A minibinder for a Bacteroidota NADH:ubiquinone oxidoreductase intermediate-associated protein 30 domain-containing protein

The starting design was a 64-residue minibinder with three helices, and it sat with the second helix laid across the target's strands and loops. That target was an NADH:ubiquinone oxidoreductase intermediate-associated protein 30 domain-containing protein from Bacteroidota, possibly just one domain of it.

Target sequence: MNYLFGIIILTTLMNRQILFDFNKNADIQGWKIVDDAVMGGISSGSFKLSPDGHGVFEGAVSLENNGGFSLVRYPFDKMKTNKDSKIIIKLKGDGKKYQLRIKDNSSNYYWYISSFATSGDWQEIEIPLQDMYPSFRGRKMDLPNFSKNYIEEIAFLIGNKKAEKFKLIIDKIELN

Starting binder sequence: NETEELEKEFLKSLTEKELKQYKEFQVYFSGWWEMNNPPGVDPTIEQIKEGFKKFKKYLEEKKQ

Backbone model:
């Protein structure tokens, strides 16, 4: 009986999978910036690996020329999910609001979205997948919140309808 | 709605290369559209086609 409960607890902890770990040797080539410059905006974002082993998403959002966002996206080999799954992120923001976005299939034209606030200090946020709503071009779709069995793409977006500099530092992303 | 049907017809006119480009374009266009418009306002097909033309031009410029 005690070993069964111990195994369950240990198995639960071992189900916490690394989606991406930004150590000093991380290969961030798969992370791609998506800026409004393609559509004529002048917002600019960058994604870099810091010397300390963190992913740094930073830049400036401009409203000029109908701009207003920067996004960084990362497709990966699919990871299994269930109704209780959550994404856990150790990050340090700048007091601004960001969106976490995911896809169950990278070929989908829509994202599942959740917004999160940042404190300016290191924090660990947890975003239950079941709270993420499907959205396309600013329209909340008439579909359930995330209930798929896999994820294979993740993104971070800054777009608060104002001109601002931004910096989001990410240490680790996990799926539990 | 009408935009969704017109967009489906537009996609049928695209080459395989253009369909791959269109999938990438959707991320840029959708992000840009939602920042500039109230929730629930759809683009016209003309706005989508103009956006895709700009996207293809952007891809050509990045090759240089």
């Amino acid at each position: 009986m005690n070993y069964l409960f111990g195994i369950i607890i240990l198995t639960t902890l071992m189900n916490r999978q690394i989606l991406f770990d930004f150590n000093k040797n991380a290969d961030i080539q798969g992370w791609k910036i998506v800026d409004d410059a393609v559509m004529g905006g002048i917002s600019s974002g960058s994604f870099k690996l810091s010397p300390d082993g963190h992913g740094v998403f930073e830049g400036a959002v401009s409203l000029e020329n109908n701009g207003g966002f920067s996004l960084v996206r990362y497709p990966f080999d699919k990871m299994k999910t269930n109704k209780d799954s959550k994404i856990i992120i150790k990050l340090k923001g700048d007091g601004k609001k960001y969106q976490l976005r995911i896809k169950d299939n990278s070929s989908n034209y829509y994202w599942y979205i959740s917004s999160f606030a940042t404190s300016g200090d290191w924090q660990e946020i947890e975003i239950p997948l079941q709270d993420m709503y499907p959205s396309f071009r600013g329209r909340k779709m008439d579909l359930p919140n995330f209930s798929k069995n896999y994820i294979e793409e993740i993104a971070f977006l800054i777009g608060n309808k104002k001109a601002e500099k931004f910096k989001l530092i990410i240490d680790k992303i996990e799926l539990n | 709605n009408e935009t969704e049907e017109l967009e489906k017809e537009f996609l049928k006119s695209l080459t395989e290369k253009e369909l791959k480009q269109y999938k990438e374009f959707q991320v840029y266009f959708s992000g840009w559209w939602e920042m500039n418009n109230p929730p629930g306002v759809d683009p016209t097909i003309e706005q989508i086609k103009e956006g895709f033309k700009k996207f293809k031009k952007y891809l050509e410029e990045k090759k240089q």

Helix 2 touched a largely nonpolar stretch of the target, including V34, V38, M39 and F69, and also reached the target's positively charged R101 and R137. Helix 1, helix 3 and the loop after helix 2 added contacts around it. Every structure here, and every gain, loss or lack of effect, was computed rather than measured.

1. The first trial made two changes in the binder's helix 2, F25R and M35L. F25 had grazed target M39, while M35 had rested against target G68, F69 and G159. Predicted binding was greatly reduced, and the variant could not be placed with confidence. Branched leucine may have fitted poorly where flexible methionine lay, though the new arginine could also have been responsible.

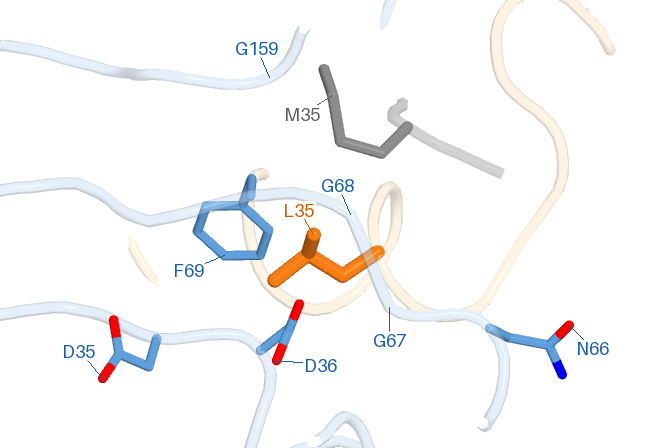
M35L, with the variant laid onto the earlier design's pose, showing the old side chain in gray, the new in orange and target residues including G68, F69 and G159 in blue. Throughout, dashed lines are the polar contacts of just the one model drawn; the description keeps to bonds found in a majority of the models.

2. Next came Q26M with Y58G. Q26 had touched target F136 and hydrogen-bonded to R137, and Y58, in helix 3, had leaned on target V38. By the model, this variant was far less likely to bind. No reliable pose emerged, and losing either a polar partner for the arginine or an aromatic ring over the valine could have mattered.

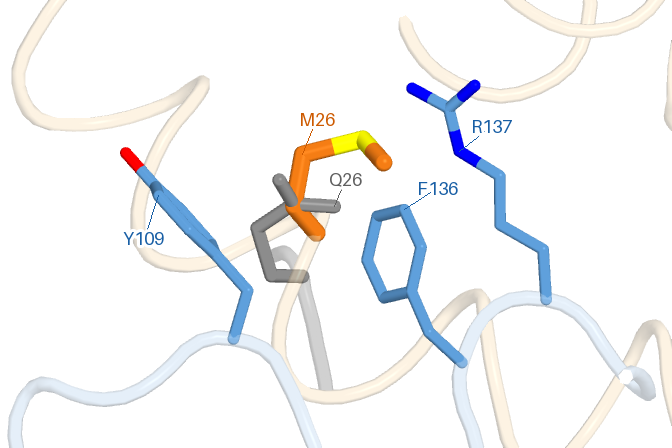
Q26M beside target Y109, F136 and R137.

3. F29L replaced a ring that had lain against target M39 and R137. Predicted binding was reduced. The binder's placement became uncertain, which suggested that, in the starting design, the smaller leucine could not supply the packing that phenylalanine had.

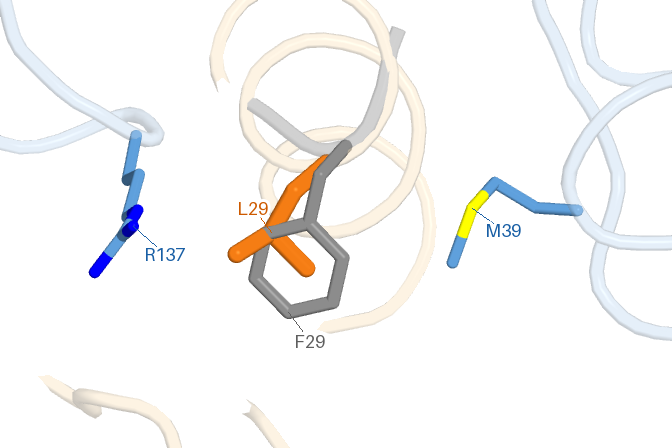
F29L with target M39 and R137.

4. E34Y changed a glutamate that had formed a salt bridge with target R101 and touched R137 and G138. The result was a large reduction in predicted binding, with no dependable pose. Tyrosine removed a negative charge and added bulk, probably a poor exchange so close to two arginines.

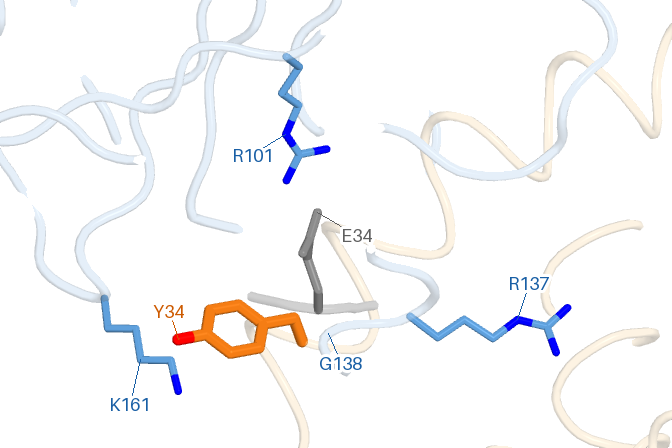
E34Y near target R101, R137, G138 and K161.

5. E34L was paired with Y58R, changing the binder's partners for target R101 and V38, respectively. Predicted binding fell steeply, and the model settled on no clear arrangement. Two different uncharged replacements now pointed toward a need for the acid at position 34, although Y58R may have contributed here.

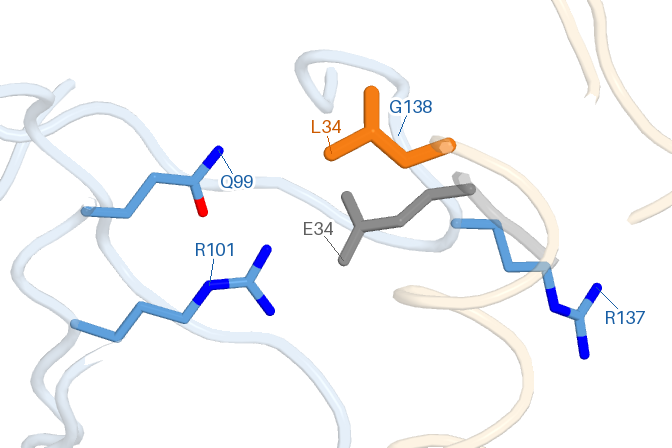
E34L among target Q99, R101, R137 and G138.

6. E7S and P43D altered two neighbors of target R137: E7 had made a salt bridge to it from helix 1, and P43 had pressed against it from the loop. The model rated this pair much less likely to bind. Without a trustworthy pose, the lost charge pair could not be distinguished from a loosened loop as the cause. The starting sequence remained the working design.

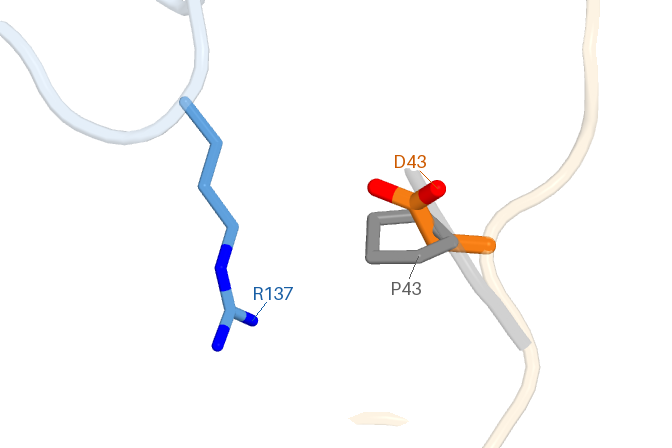
P43D beside target R137, with the variant laid onto the earlier design's pose.

7. S30D came with W32Y. S30 had touched target R137, while W32 had contacted target M39 and N66 and hydrogen-bonded to the N66 backbone. Predicted binding was improved, and both changes entered the working design. D30 formed a salt bridge with target R137 and reached F136, while Y32 kept the packing without the hydrogen bond. Binder Q26 also lost its bond to target R137. The new charge pair was a plausible source of the gain, but neither change was tested alone.

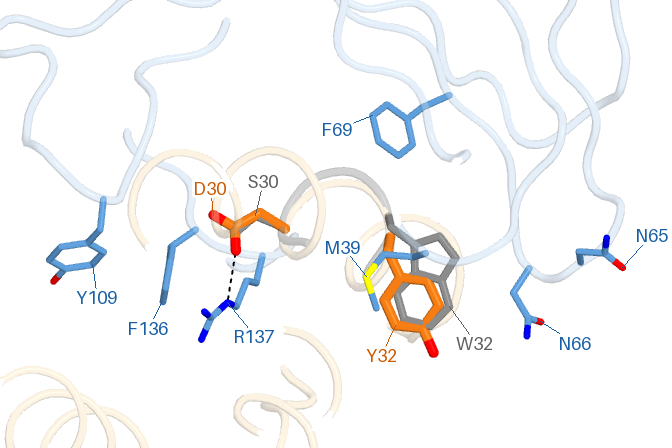
W32Y and S30D with target residues including M39, N66, F136 and R137.

8. Y32R exchanged the tyrosine lying against target M39 and N66 for arginine. Predicted binding was essentially unchanged, so Y32 stayed. The arginine kept both neighbors, reached target D36 and hydrogen-bonded to the target backbone at M39, N65 and N66. Those extra contacts brought no clear benefit, perhaps because ordering a flexible, charged side chain and stripping away its water offset them.

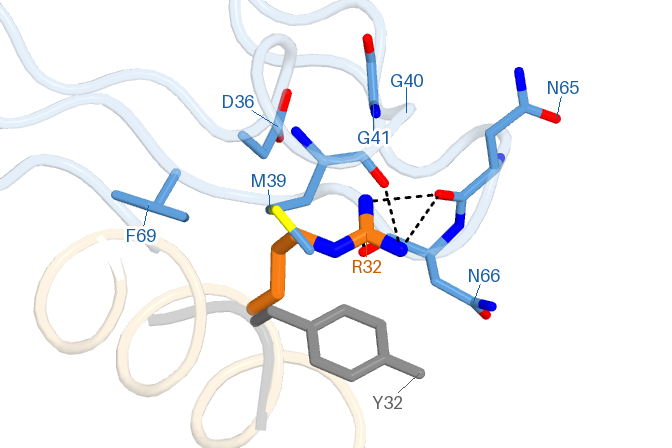
Y32R alongside target D36, M39, N65 and N66.

9. V27K and F29Y were tried together. V27 had sat against target V34, and F29 against target M39 and R137. Predicted binding was sharply reduced, leaving the pose unresolved. Lysine may have been unwelcome near the target's positive R73 and K103, though the added hydroxyl at binder position 29 could not be ruled out.

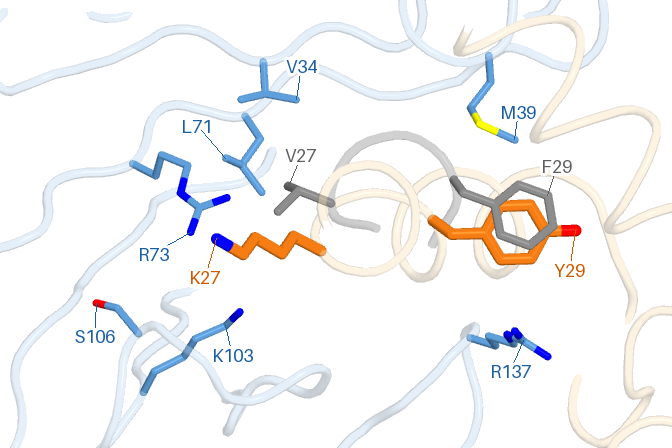
V27K and F29Y with target residues including V34, M39, R73, K103 and R137.

10. F29L returned, this time with E7N. F29 still touched target M39 and R137, and E7 still paired with that arginine. The variant was about as likely to bind as the working design, by the model, and was not kept. N7 made no lasting target contact, and L29 only brushed its neighbors. Since F29L had hurt the prediction earlier, either the changes at positions 30 and 32 had made the interface more tolerant, or E7N may have compensated.

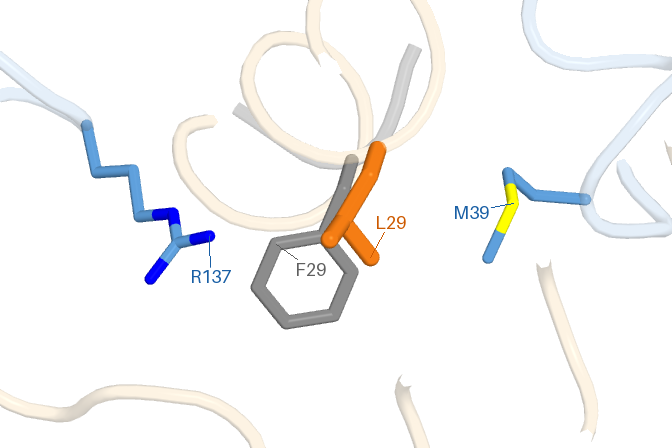
F29L next to target M39 and R137.

11. Q26E and V27I changed adjacent residues of helix 2. By now Q26 only skimmed target Y109, F136 and R137, while V27 touched target V34. The pair improved predicted binding and was carried forward. E26 lay against target F136 and formed a salt bridge with R137, and I27 reached both target V34 and R73. Binder D30 switched its salt bridge to target R101 and hydrogen-bonded to the R137 backbone. Better charge pairing and fuller nonpolar packing could each have helped.

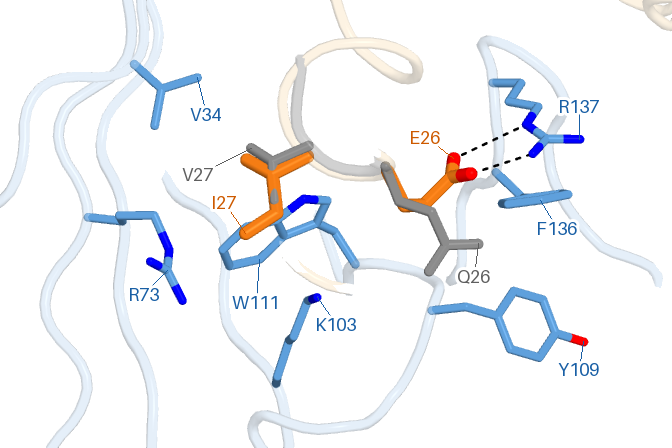
V27I and Q26E among target residues including V34, R73, F136 and R137.

12. M35T was combined with P39A. M35 had spanned target G68, F69 and G159, and the binder's loop residue P39 had just grazed target G138. This made binding less likely, by the model. T35 retained target G68 and F69 but no longer reached G159, while A39 remained at the margin. The shorter reach of threonine seemed a reasonable explanation, although removing proline might also have relaxed the loop.

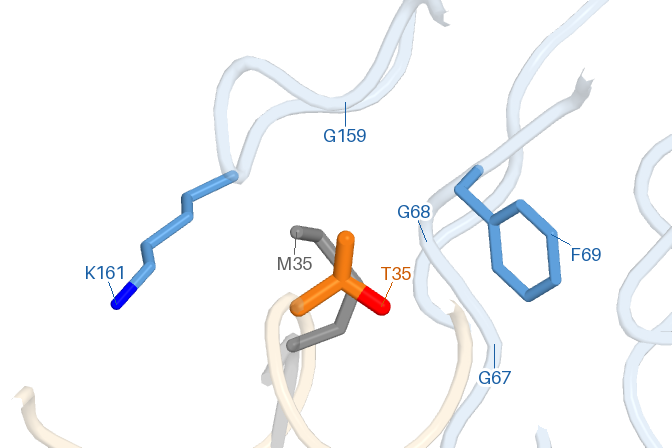
M35T near target G68, F69 and G159.

13. G31L and M35L put two leucines into helix 2. G31 had scarcely met target F69, whereas M35 had covered target G68, F69 and G159. Predicted binding was greatly reduced. L31 reached target F69, L71 and L157, but L35 held only G68, and binder E7 lost its salt bridge. M35L had now appeared in two large losses, which cast suspicion on it without isolating its effect.

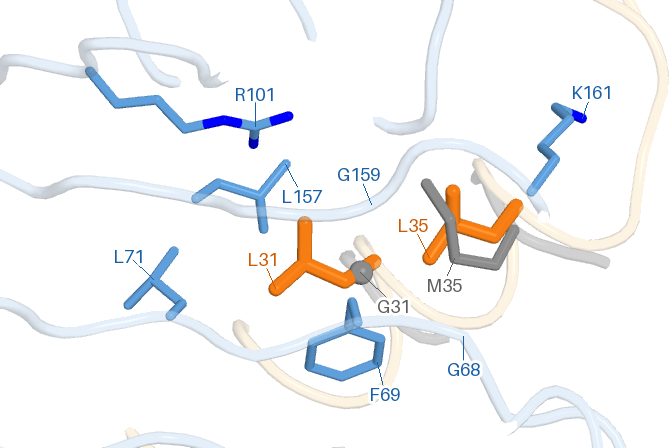
M35L and G31L with target G68, F69, L71, L157 and G159.

14. I27E placed an acid where isoleucine had touched target V34 and R73. The model found the variant far less likely to bind. Yet E27 kept those neighbors, formed a salt bridge with target K103 and hydrogen-bonded to target W111, so its own contacts did not explain the result. Partly burying a charge may have cost more than the bonds returned, and binder K23 and F29 also lost packing.

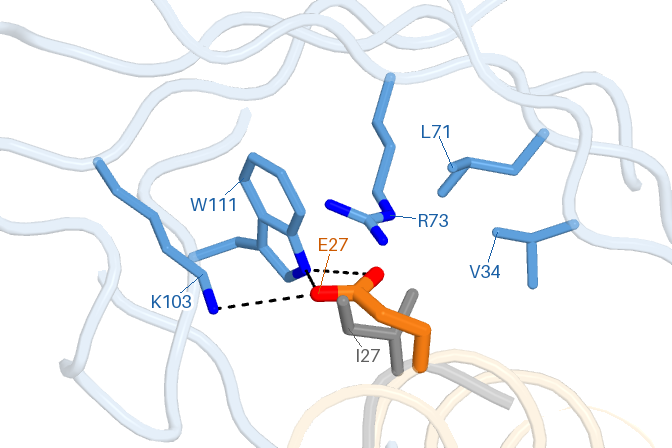
I27E beside target V34, R73, K103 and W111.

15. G31I, on its own, replaced the glycine that had only brushed target F69. Predicted binding was improved, and I31 joined the working design. It nestled against target F69, L71 and L157, while binder Y28 traded target V34 for D36 and M39. Isoleucine probably filled a nonpolar gap, and may also have steadied the helix. Leucine had reached the same patch in trial 13, so that loss might have reflected M35L or leucine's different shape.

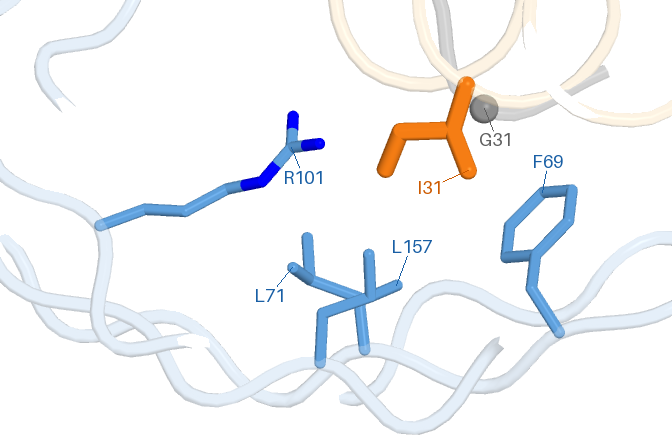
G31I with target F69, L71, R101 and L157.

16. Y28W and Y32W enlarged two aromatic residues. Y28 had contacted target D36, V38, M39 and F69, with a hydrogen bond to the M39 backbone, and Y32 had touched target M39. Together they reduced predicted binding. W32 gained contacts with target N66 and F69, but W28 lacked the tyrosine's hydrogen bond, and binder E26 lost its salt bridge. The larger rings may have nudged the helix out of position.

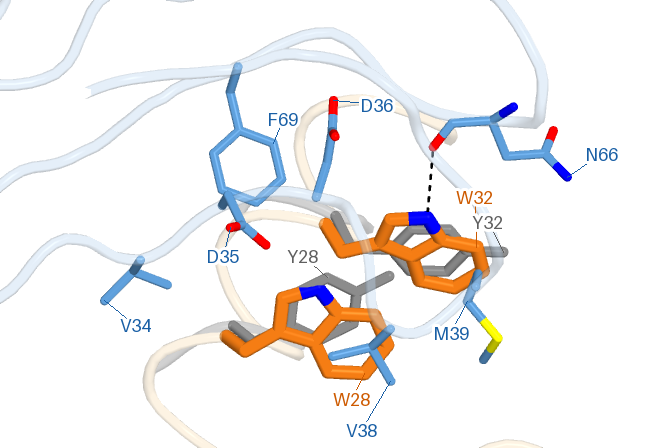
Y28W and Y32W among target residues including V34, V38, M39, N66 and F69.

17. E7P and I48A changed the flanking helices. E7 had been salt-bridged to target R137, which binder I48 touched only lightly. Binding became less likely, according to the model. Neither new residue held a target contact, and binder E24 lost a salt bridge with target R73. Because losing the E7 bridge had been tolerated in trial 10, a helix distorted by proline or poorer internal packing around alanine seemed the likelier cause.

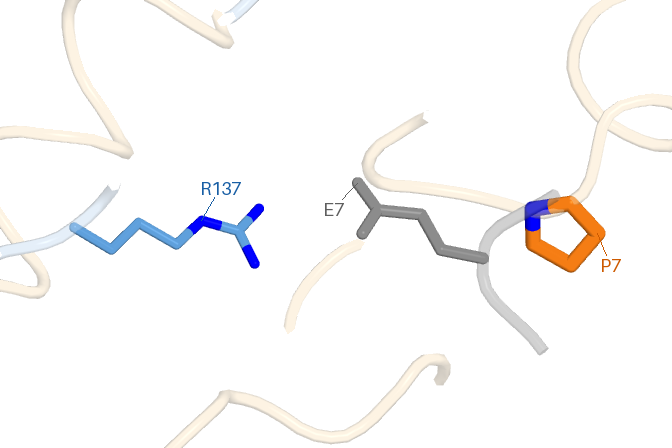
E7P shown with target R137.

18. E26L and D42G replaced two acids. E26 had touched target F136 and paired with R137, and D42 had paired with target R139. Predicted binding dropped by a wide margin. L26 hardly reached target R137, G42 made no stable contact, and the binder's G40 backbone lost its hydrogen bond to target R139. Binder D30 resumed its salt bridge with target R137, apparently too little compensation, though the two changes could not be weighed separately.

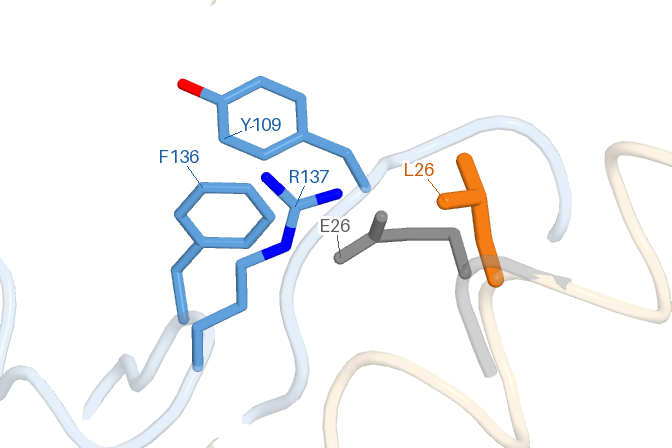
E26L near target Y109, F136 and R137.

The best design overall was the one from trial 15, carrying Q26E, V27I, S30D, G31I and W32Y. Its predicted binding was greatly improved over the start, and its interface was modelled with confidence.

Final binder sequence: NETEELEKEFLKSLTEKELKQYKEFEIYFDIYWEMNNPPGVDPTIEQIKEGFKKFKKYLEEKKQ

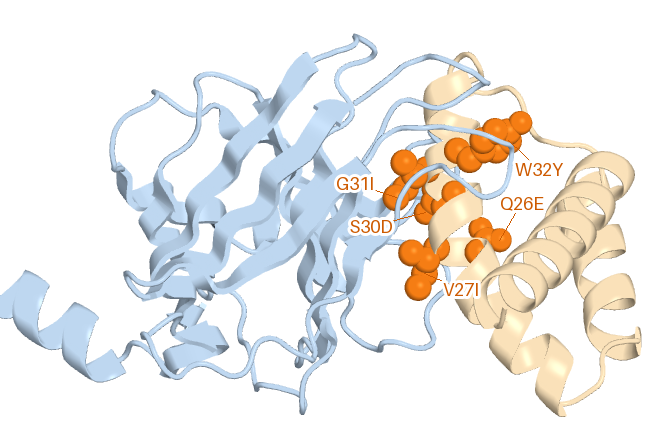
The whole final complex, with the target in pale blue, the binder in pale orange and the side chains that differ from the start as orange spheres.

The predictions favored a binder whose second helix offered acids to the target's arginines and nonpolar side chains to the neighboring surface. On the charged side, binder E26 and D30 sat by target F136 and R137, binder E34 paired with target R101, and the loop's D42 paired with target R139. Every variant that removed E34 or D42 fared much worse in the model, although only E34 was changed alone. The salt bridge from binder E7 appeared more dispensable.

On the nonpolar side, the predictions favored isoleucine at position 27 against target V34, isoleucine at 31 against target F69, L71 and L157, and methionine at 35 reaching across target G68, F69 and G159. The best design also used its aromatic Y28, Y32, F55 and Y58 to cover the target loop around V38 and M39.

The model argued against a charge at binder position 27 and, with less certainty because the changes came in pairs, against branched residues at 35, tryptophans at both 28 and 32, loss of Y58, and proline at 7. Extra polar contacts alone did not improve predicted binding: a side chain also had to suit the surface around it.